Biochemist: Which surface of the target does this binder cover?

Structural biologist: It covers the active-site cleft of peptide deformylase from Streptococcaceae, along with the surrounding rim. The 70-residue minibinder lays two helices across that rim and threads its tail into the cleft. All structures and outcomes here are computed predictions, not laboratory measurements.

Biochemist: The target sequence is: MSAIKTITKASHLIDMNDIIREGHPTLRAVAQDVTFPLNEDDIILGEKMLQFLKNSQDPVTAEKMELRGGVGLAAPQLDISKRIIAVLIPNPEDKDGNPPKEAYALKEVMYNPRIIAHSVQDAALADGEGCLSVDRVVEGYVIRHSRVTIEYYDKNSDKKKLKLKGYQSIVVQHEIDHTNGIMFFDRINEKNPFEIKEGLLLIE

The starting binder is: RRLSPRERRRERWRERLEEYAREYERLYRELQEARADYARSGSPDDLRRFERAMRRLLAVEMKKNARQIS

Predicted starting complex, target first:
């Protein structure tokens, strides 16, 4: 049974057994565009991917299901070579521990996402990057565009355009890379992983 | 011998990871204590403490997960 048929069953909750690891050839493939209007399996898959991110961010559920936490997931990581990504970026509590007005800074499933414009300025997360498909710590700055304009389709097959900066820009670029067979460590300077070229924006 | 700028950045990077791990473990213990207290009392104050502990752990998990994007 194909990965998508397994994952889209009503009772299935995505867990770490569904996530393929470094060395699996699907992680290095260029994924296929989805067609519109979206078929049922692709819609359900996006919902399952978003639910996984919610579960991975709930400390009780994540412990019970033994999940590694994440803010993004790409269908290729589930052995599904389609251009589908999910992003779930929560807003922090304020200084006093009060919950934010909005729970999420970005909550979206994106179909056929692509970068249509980007800044000259580069950026990297100061803490580096990791990946649910990579079982080792990889040191270094992952060099990306500071700002991007993304074009994609949502779960209703509606075309959307979104300008991103900061952490959100990094996350969406990371997930789009998976649909192109690119791993985050491909974008680290191998010889000098912590080199900072002039103009690089480090994001805390 | 003095560390180079990139060596200092690597050391701060490693220190930050350790800080996140220590904070996660501390908040996880607080969550478990708050859950147990609420289970015993059922009080509104203990429910608020439990919910706060959950949100704080999520905030640190978010920073830890910044490294763990996907």
């Amino acid at each position: 049974m194909s990965a998508i048929k397994t994952i889209t069953k009503a009772s299935h909750l995505i867990d770490m057994n569904d996530i393929i690891r470094e060395g699996h050839p699907t992680l290095r493939a260029v994924a296929q565009d989805v067609t519109f209007p979206l078929n049922e399996d692709d819609i359900i898959l996006g919902e399952k991917m978003l639910q996984f991110l919610k579960n991975s961010q709930d400390p009780v559920t994540a412990e019970k299901m033994e999940l590694r936490g994440g803010v993004g997931l790409a269908a290729p990581q589930l052995d599904i070579s389609k251009r589908i990504i999910a992003v779930l970026i929560p807003n922090p509590e304020d200084k006093d521990g009060n919950p934010p007005k909005e729970a999420y800074a970005l909550k979206e499933v994106m179909y056929n996402p692509r970068i249509i414009a980007h800044s000259v300025q580069d950026a990297a997360l100061a803490d580096g990057e990791g990946c649910l498909s990579v079982d080792r710590v990889v040191e270094g700055y992952v060099i990306r565009h500071s700002r991007v304009t993304i074009e994609y389709y949502d779960k209703n097959s509606d075309k959307k355009k979104l300008k991103l900066k900061g952490y959100q820009s990094i996350v969406v670029q990371h997930e789009i890379d998976h649909t192109n067979g690119i791993m985050f460590f491909d974008r680290i300077n191998e010889k000098n992983p912590f080199e900072i070229k002039e103009g690089l924006l480090l994001i805390e | 011998r003095r560390l180079s700028p990139r060596e200092r950045r690597r050391e701060r990077w490693r220190e930050r990871l350790e800080e996140y791990a220590r904070e996660y473990e501390r908040l996880y213990r607080e969550l478990q204590e708050a859950r147990a207290d609420y289970a015993r009392s059922g009080s509104p104050d203990d429910l608020r403490r439990f919910e706060r502990a959950m949100r704080r752990l999520l905030a640190v998990e978010m920073k830890k997960n910044a490294r763990q994007i996907s």

Taking that as the baseline, what does Met54Ser do?

Structural biologist: It is expected to help greatly, and becomes the baseline. Met54, on the binder's second helix, only grazes target Asp58 and Pro59, whereas serine rests against Pro59. A small side chain may let the helix settle better, and binder Arg10 and Arg56 gain salt bridges to target Glu139 and Glu93, respectively.

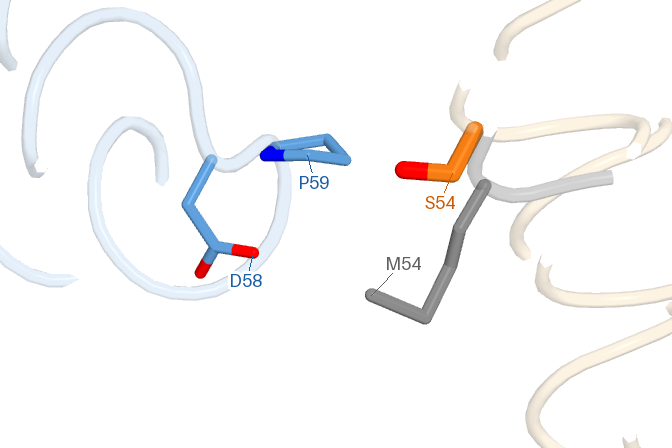
Met54Ser is shown near target Asp58 and Pro59, with the old side chain gray, the new one orange and target residues blue. Dashes in these pictures mark polar contacts in a single prediction; the text counts only contacts that most of the models share.

Biochemist: What about Arg10Lys/Arg16Tyr, on the first helix?

Structural biologist: That variant is far less likely to bind, by the model. In the baseline, Arg10 contacts target Glu139 and Phe194, while Arg16 pairs with target Asp127 and hydrogen-bonds to the Ala126 backbone. Tyrosine cannot supply that charge, but the variant has no reliable placement, and neither mutation can be singled out.

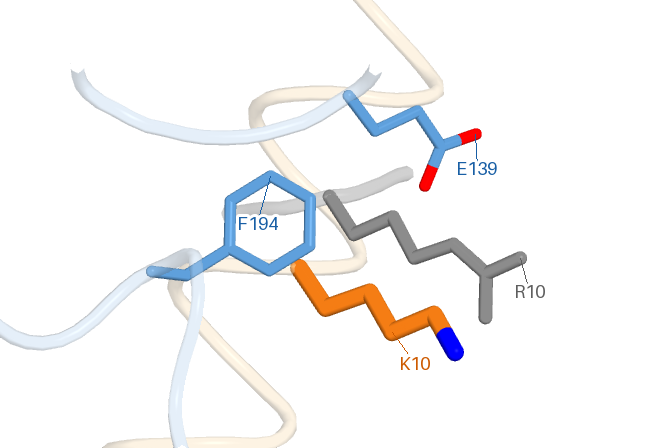
Arg10Lys is shown with target Glu139 and Phe194.

Biochemist: How does Ser54Val/Ile69Lys fare?

Structural biologist: It underperforms badly in silico. Valine still touches target Pro59. In the tail, Ile69 lies against target Glu129, Val171 and His174, with backbone hydrogen bonds to Val71, Gly72 and Gly130. Lysine loses the bonds to Val71 and Gly130. Burying a charge in this partly hydrophobic pocket is plausibly costly, though valine may contribute.

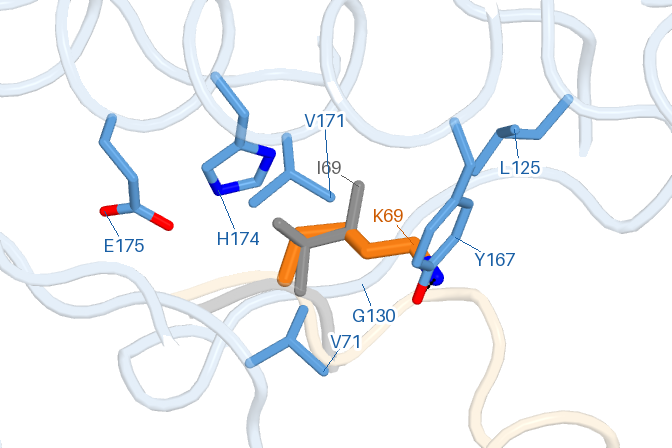
Ile69Lys is shown among target Val71, Gly130, Val171 and His174.

Biochemist: And Trp13Arg?

Structural biologist: It is expected to hurt severely. Trp13, on the first helix, spreads across target Asp127, Val137, Glu139 and Phe194 and hydrogen-bonds to the Asp127 backbone. With arginine, the binder cannot be placed with confidence, suggesting that this patch needs the broad ring despite its acidic residues.

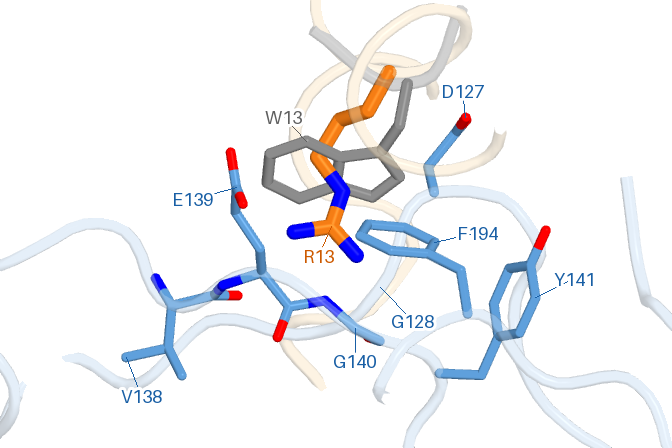
Trp13Arg is overlaid on the earlier design's pose, near target Asp127, Glu139 and Phe194.

Biochemist: What happens with Leu58Phe?

Structural biologist: It outperforms the baseline in silico and is carried forward. Leucine, on the second helix, touches target Gln57 and Pro90. Phenylalanine keeps both and reaches Gly69 and Val71, probably filling the cleft's edge more fully.

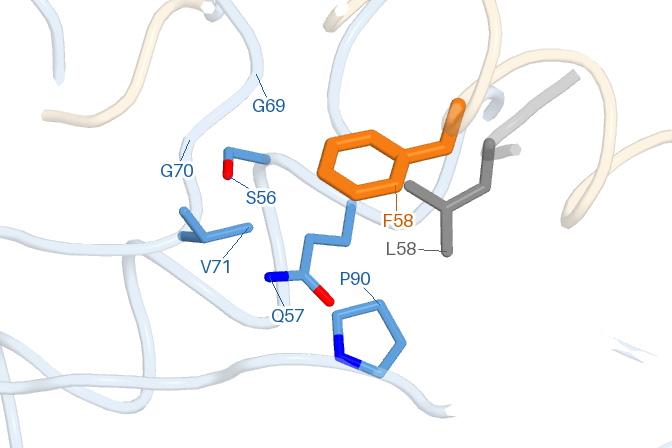
Leu58Phe is shown with target Gln57, Gly69, Val71 and Pro90.

Biochemist: How about Phe58Leu/Arg67Glu?

Structural biologist: This variant is less likely to bind, by the model. Leu58 retains only target Gln57. In the tail, Glu67 replaces a salt bridge to target Asp127 with a nearby like charge. Undoing the favorable phenylalanine could be explanation enough, so the role of repulsion is uncertain.

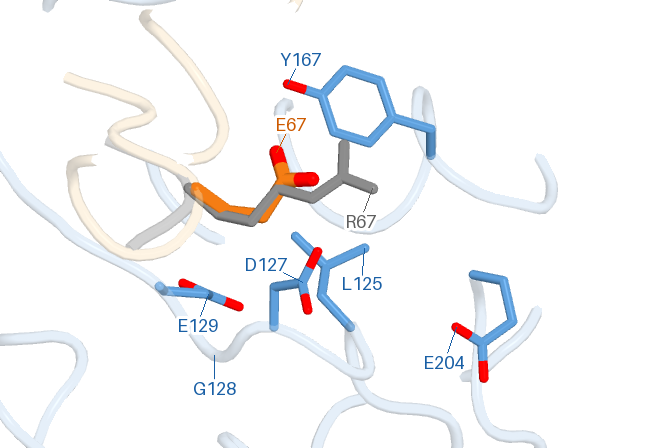
Arg67Glu is shown with target Leu125, Asp127 and Glu204.

Biochemist: What does Arg67Gly do?

Structural biologist: It performs about the same in silico, so the baseline stays. Glycine gives up arginine's side-chain contacts but keeps the backbone hydrogen bond to target Gly130. Binder Lys63 picks up a salt bridge to target Asp127, which may compensate.

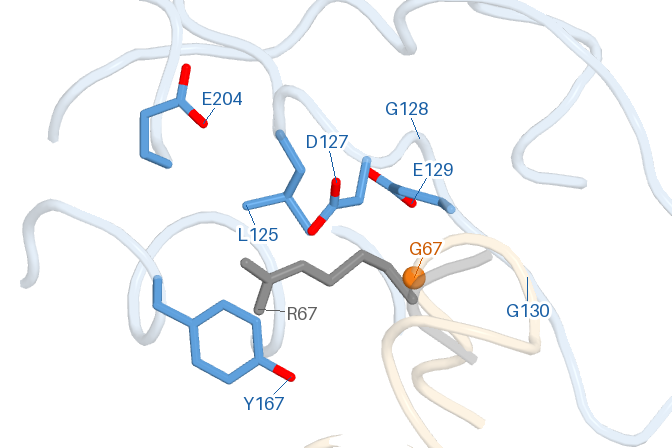
Arg67Gly is shown with target Leu125, Asp127 and Gly130.

Biochemist: And Gln68Trp, next along the tail?

Structural biologist: It is expected to hurt. Glutamine hydrogen-bonds to target Arg68 and the Gly69 backbone. Tryptophan preserves the packing around target Cys131 and Leu132 and adds Val134, but loses those bonds. The extra surface apparently does not repay the polar contacts.

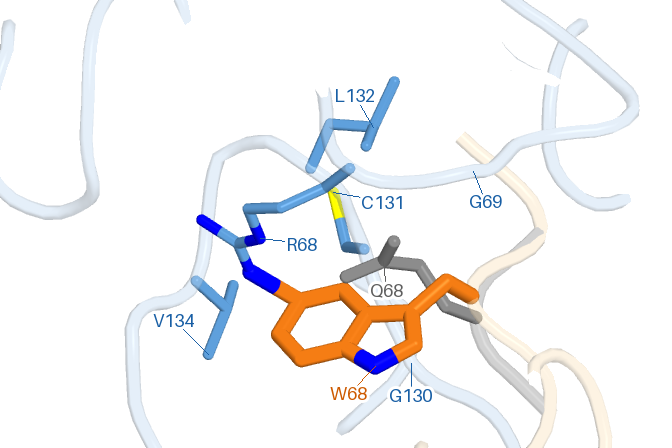
Gln68Trp is shown with target Arg68, Gly69, Leu132 and Val134.

Biochemist: How does Arg10Lys/Lys63Arg compare?

Structural biologist: It is about as likely to bind, by the model, and is not kept. Lys10 preserves the contacts with target Glu139 and Phe194. On the second helix, Arg63 forms a salt bridge with target Asp127, which Lys63 only brushes, while some packing disappears elsewhere. Lysine's apparent tolerance at position 10 points toward Arg16Tyr as the earlier problem.

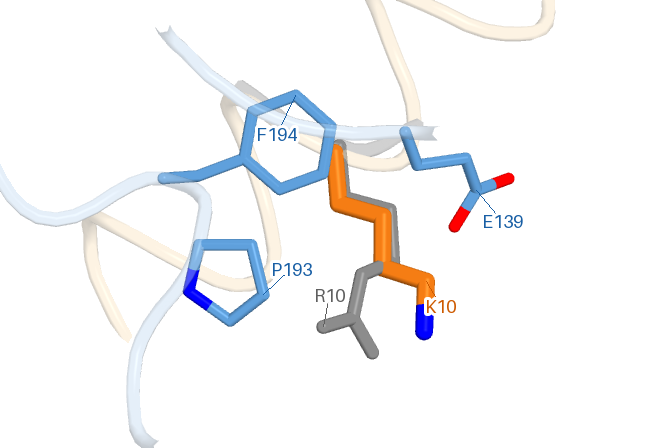
Arg10Lys is shown with target Glu139, Pro193 and Phe194.

Biochemist: What about Arg56Met?

Structural biologist: It underperforms in silico. Arg56, on the second helix, lies against target Glu93 and forms a salt bridge, whereas neutral methionine hardly reaches it. Binder Arg55 also loses its hydrogen bond to the target Gly97 backbone. Positive charge seems to help hold this loop.

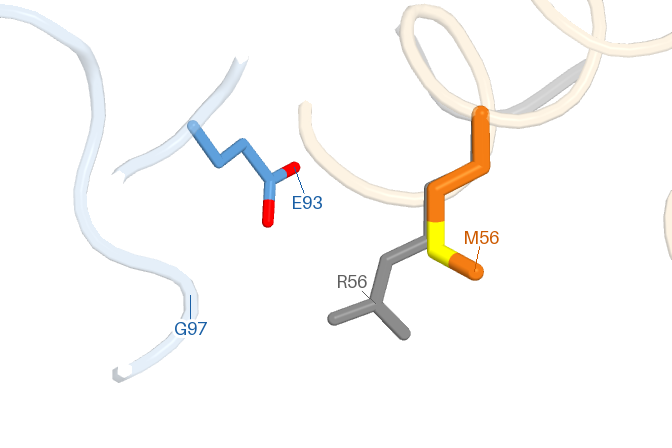
Arg56Met is shown with target Glu93 and Gly97.

Biochemist: And Gln32Phe/Lys63Met?

Structural biologist: The pair is expected to hurt greatly. Gln32, on the first helix, skims target Glu63, and phenylalanine finds no lasting contact. Met63 leans on target Asp127 without a complementary charge, and binder Tyr20, Arg67 and Gln68 lose some packing. These modest shifts do not fully explain so large a drop or show which mutation causes it.

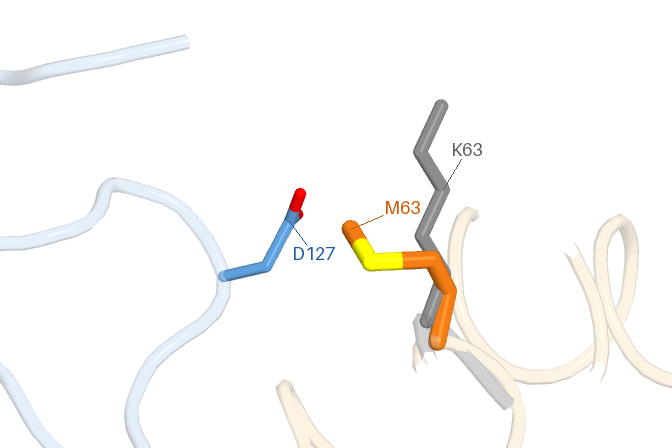
Lys63Met is shown beside target Asp127.

Biochemist: What happens with Leu31Trp/Met62Leu?

Structural biologist: This variant is more likely to bind, by the model, and becomes the baseline. On the first helix, Leu31 touches only target Pro59, while tryptophan also covers Val60 and Glu63, and binder Arg35 gains a salt bridge to that glutamate. On the second, Leu62 loosens methionine's packing against target Gly70 and Val71, and binder Phe58 loses target Val71 and Pro90. Broader coverage of the target helix may outweigh those losses, but neither mutation is assessed alone.

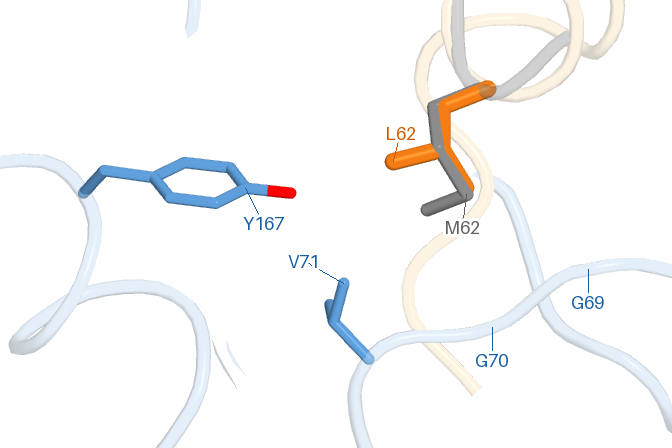
Met62Leu is shown with target Gly69, Gly70, Val71 and Tyr167.

Biochemist: How does Leu62Ile fare?

Structural biologist: It is expected to make little difference, and leucine stays. Isoleucine rests on target Gly69, which leucine only grazes, but exchanging these similar hydrophobic side chains brings no evident advantage.

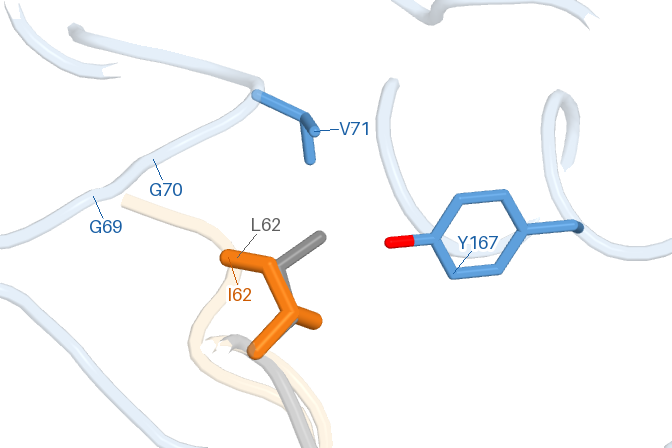
Leu62Ile is shown with target Gly69, Gly70, Val71 and Tyr167.

Biochemist: And Phe50Leu?

Structural biologist: It roughly matches the baseline in silico and is not adopted. Leucine, on the second helix, loses phenylalanine's contact with target Val60, while binder Phe58 regains target Val71. The Val60 contact may be dispensable, or the changes may cancel.

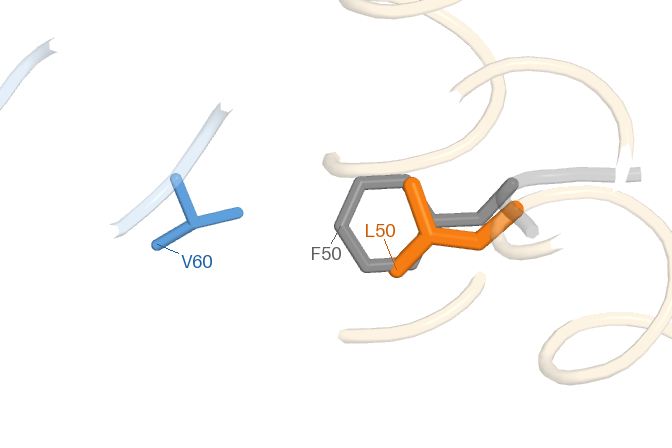
Phe50Leu is shown beside target Val60.

Biochemist: What does Arg67Asp do?

Structural biologist: It leaves binding about as likely, by the model, so arginine stays. Aspartate puts a like charge near target Asp127 and loses Tyr167, but retains Leu125 and the backbone bond to Gly130. Binder Lys63 again pairs with Asp127. This tolerance suggests that Phe58Leu/Arg67Glu suffers mainly from losing phenylalanine.

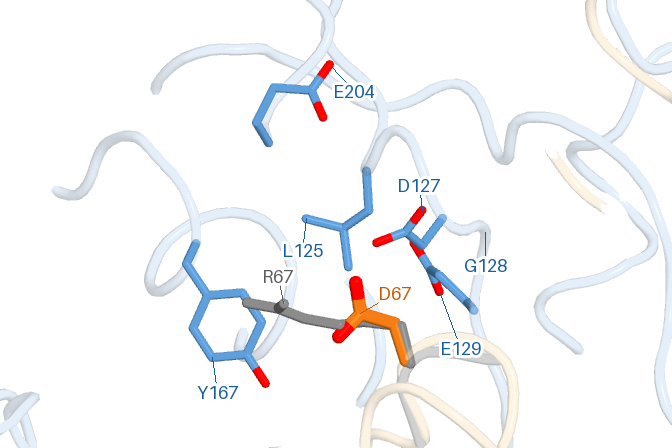
Arg67Asp is shown with target Leu125, Asp127 and Tyr167.

Biochemist: Which design is best overall?

Structural biologist: The one carrying Leu31Trp/Met54Ser/Leu58Phe/Met62Leu. It far outperforms the start in silico, with a confidently predicted interface.

Its sequence is: RRLSPRERRRERWRERLEEYAREYERLYREWQEARADYARSGSPDDLRRFERASRRLFAVELKKNARQIS

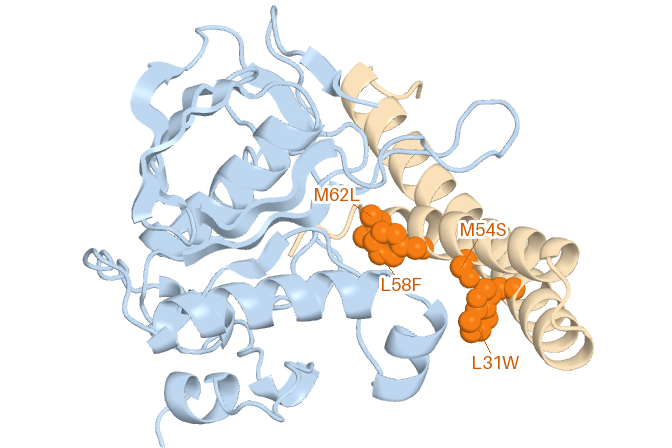
The final complex is shown with the target pale blue, the binder pale orange and side chains that differ from the start as orange spheres.

Biochemist: So what does this target want from a binder?

Structural biologist: In the cleft, the predictions favor a tail whose backbone pairs with target Val71, Gly72 and Gly130. That tail carries polar Gln68, hydrophobic Ile69 and Ser70, which is never varied but hydrogen-bonds to target Gln77, His174, Glu175 and His178.

On the rim, they favor binder Trp13 against target Phe194, small Ser54 against target Pro59, aromatic Phe58 beside target Gln57, and positive Arg56 facing target Glu93. Binder Trp31 and Leu62 are favored as a pair, and either arginine or lysine appears to suit position 10. Positions 50, 62 and 67 accept the single substitutions examined.

The predictions disfavor replacing the binder's Trp13 with arginine, Arg56 with methionine or Gln68 with tryptophan. With less certainty, because the mutations come in pairs, they also argue against a charge at 69, tyrosine at 16, and hydrophobic side chains at both 32 and 63.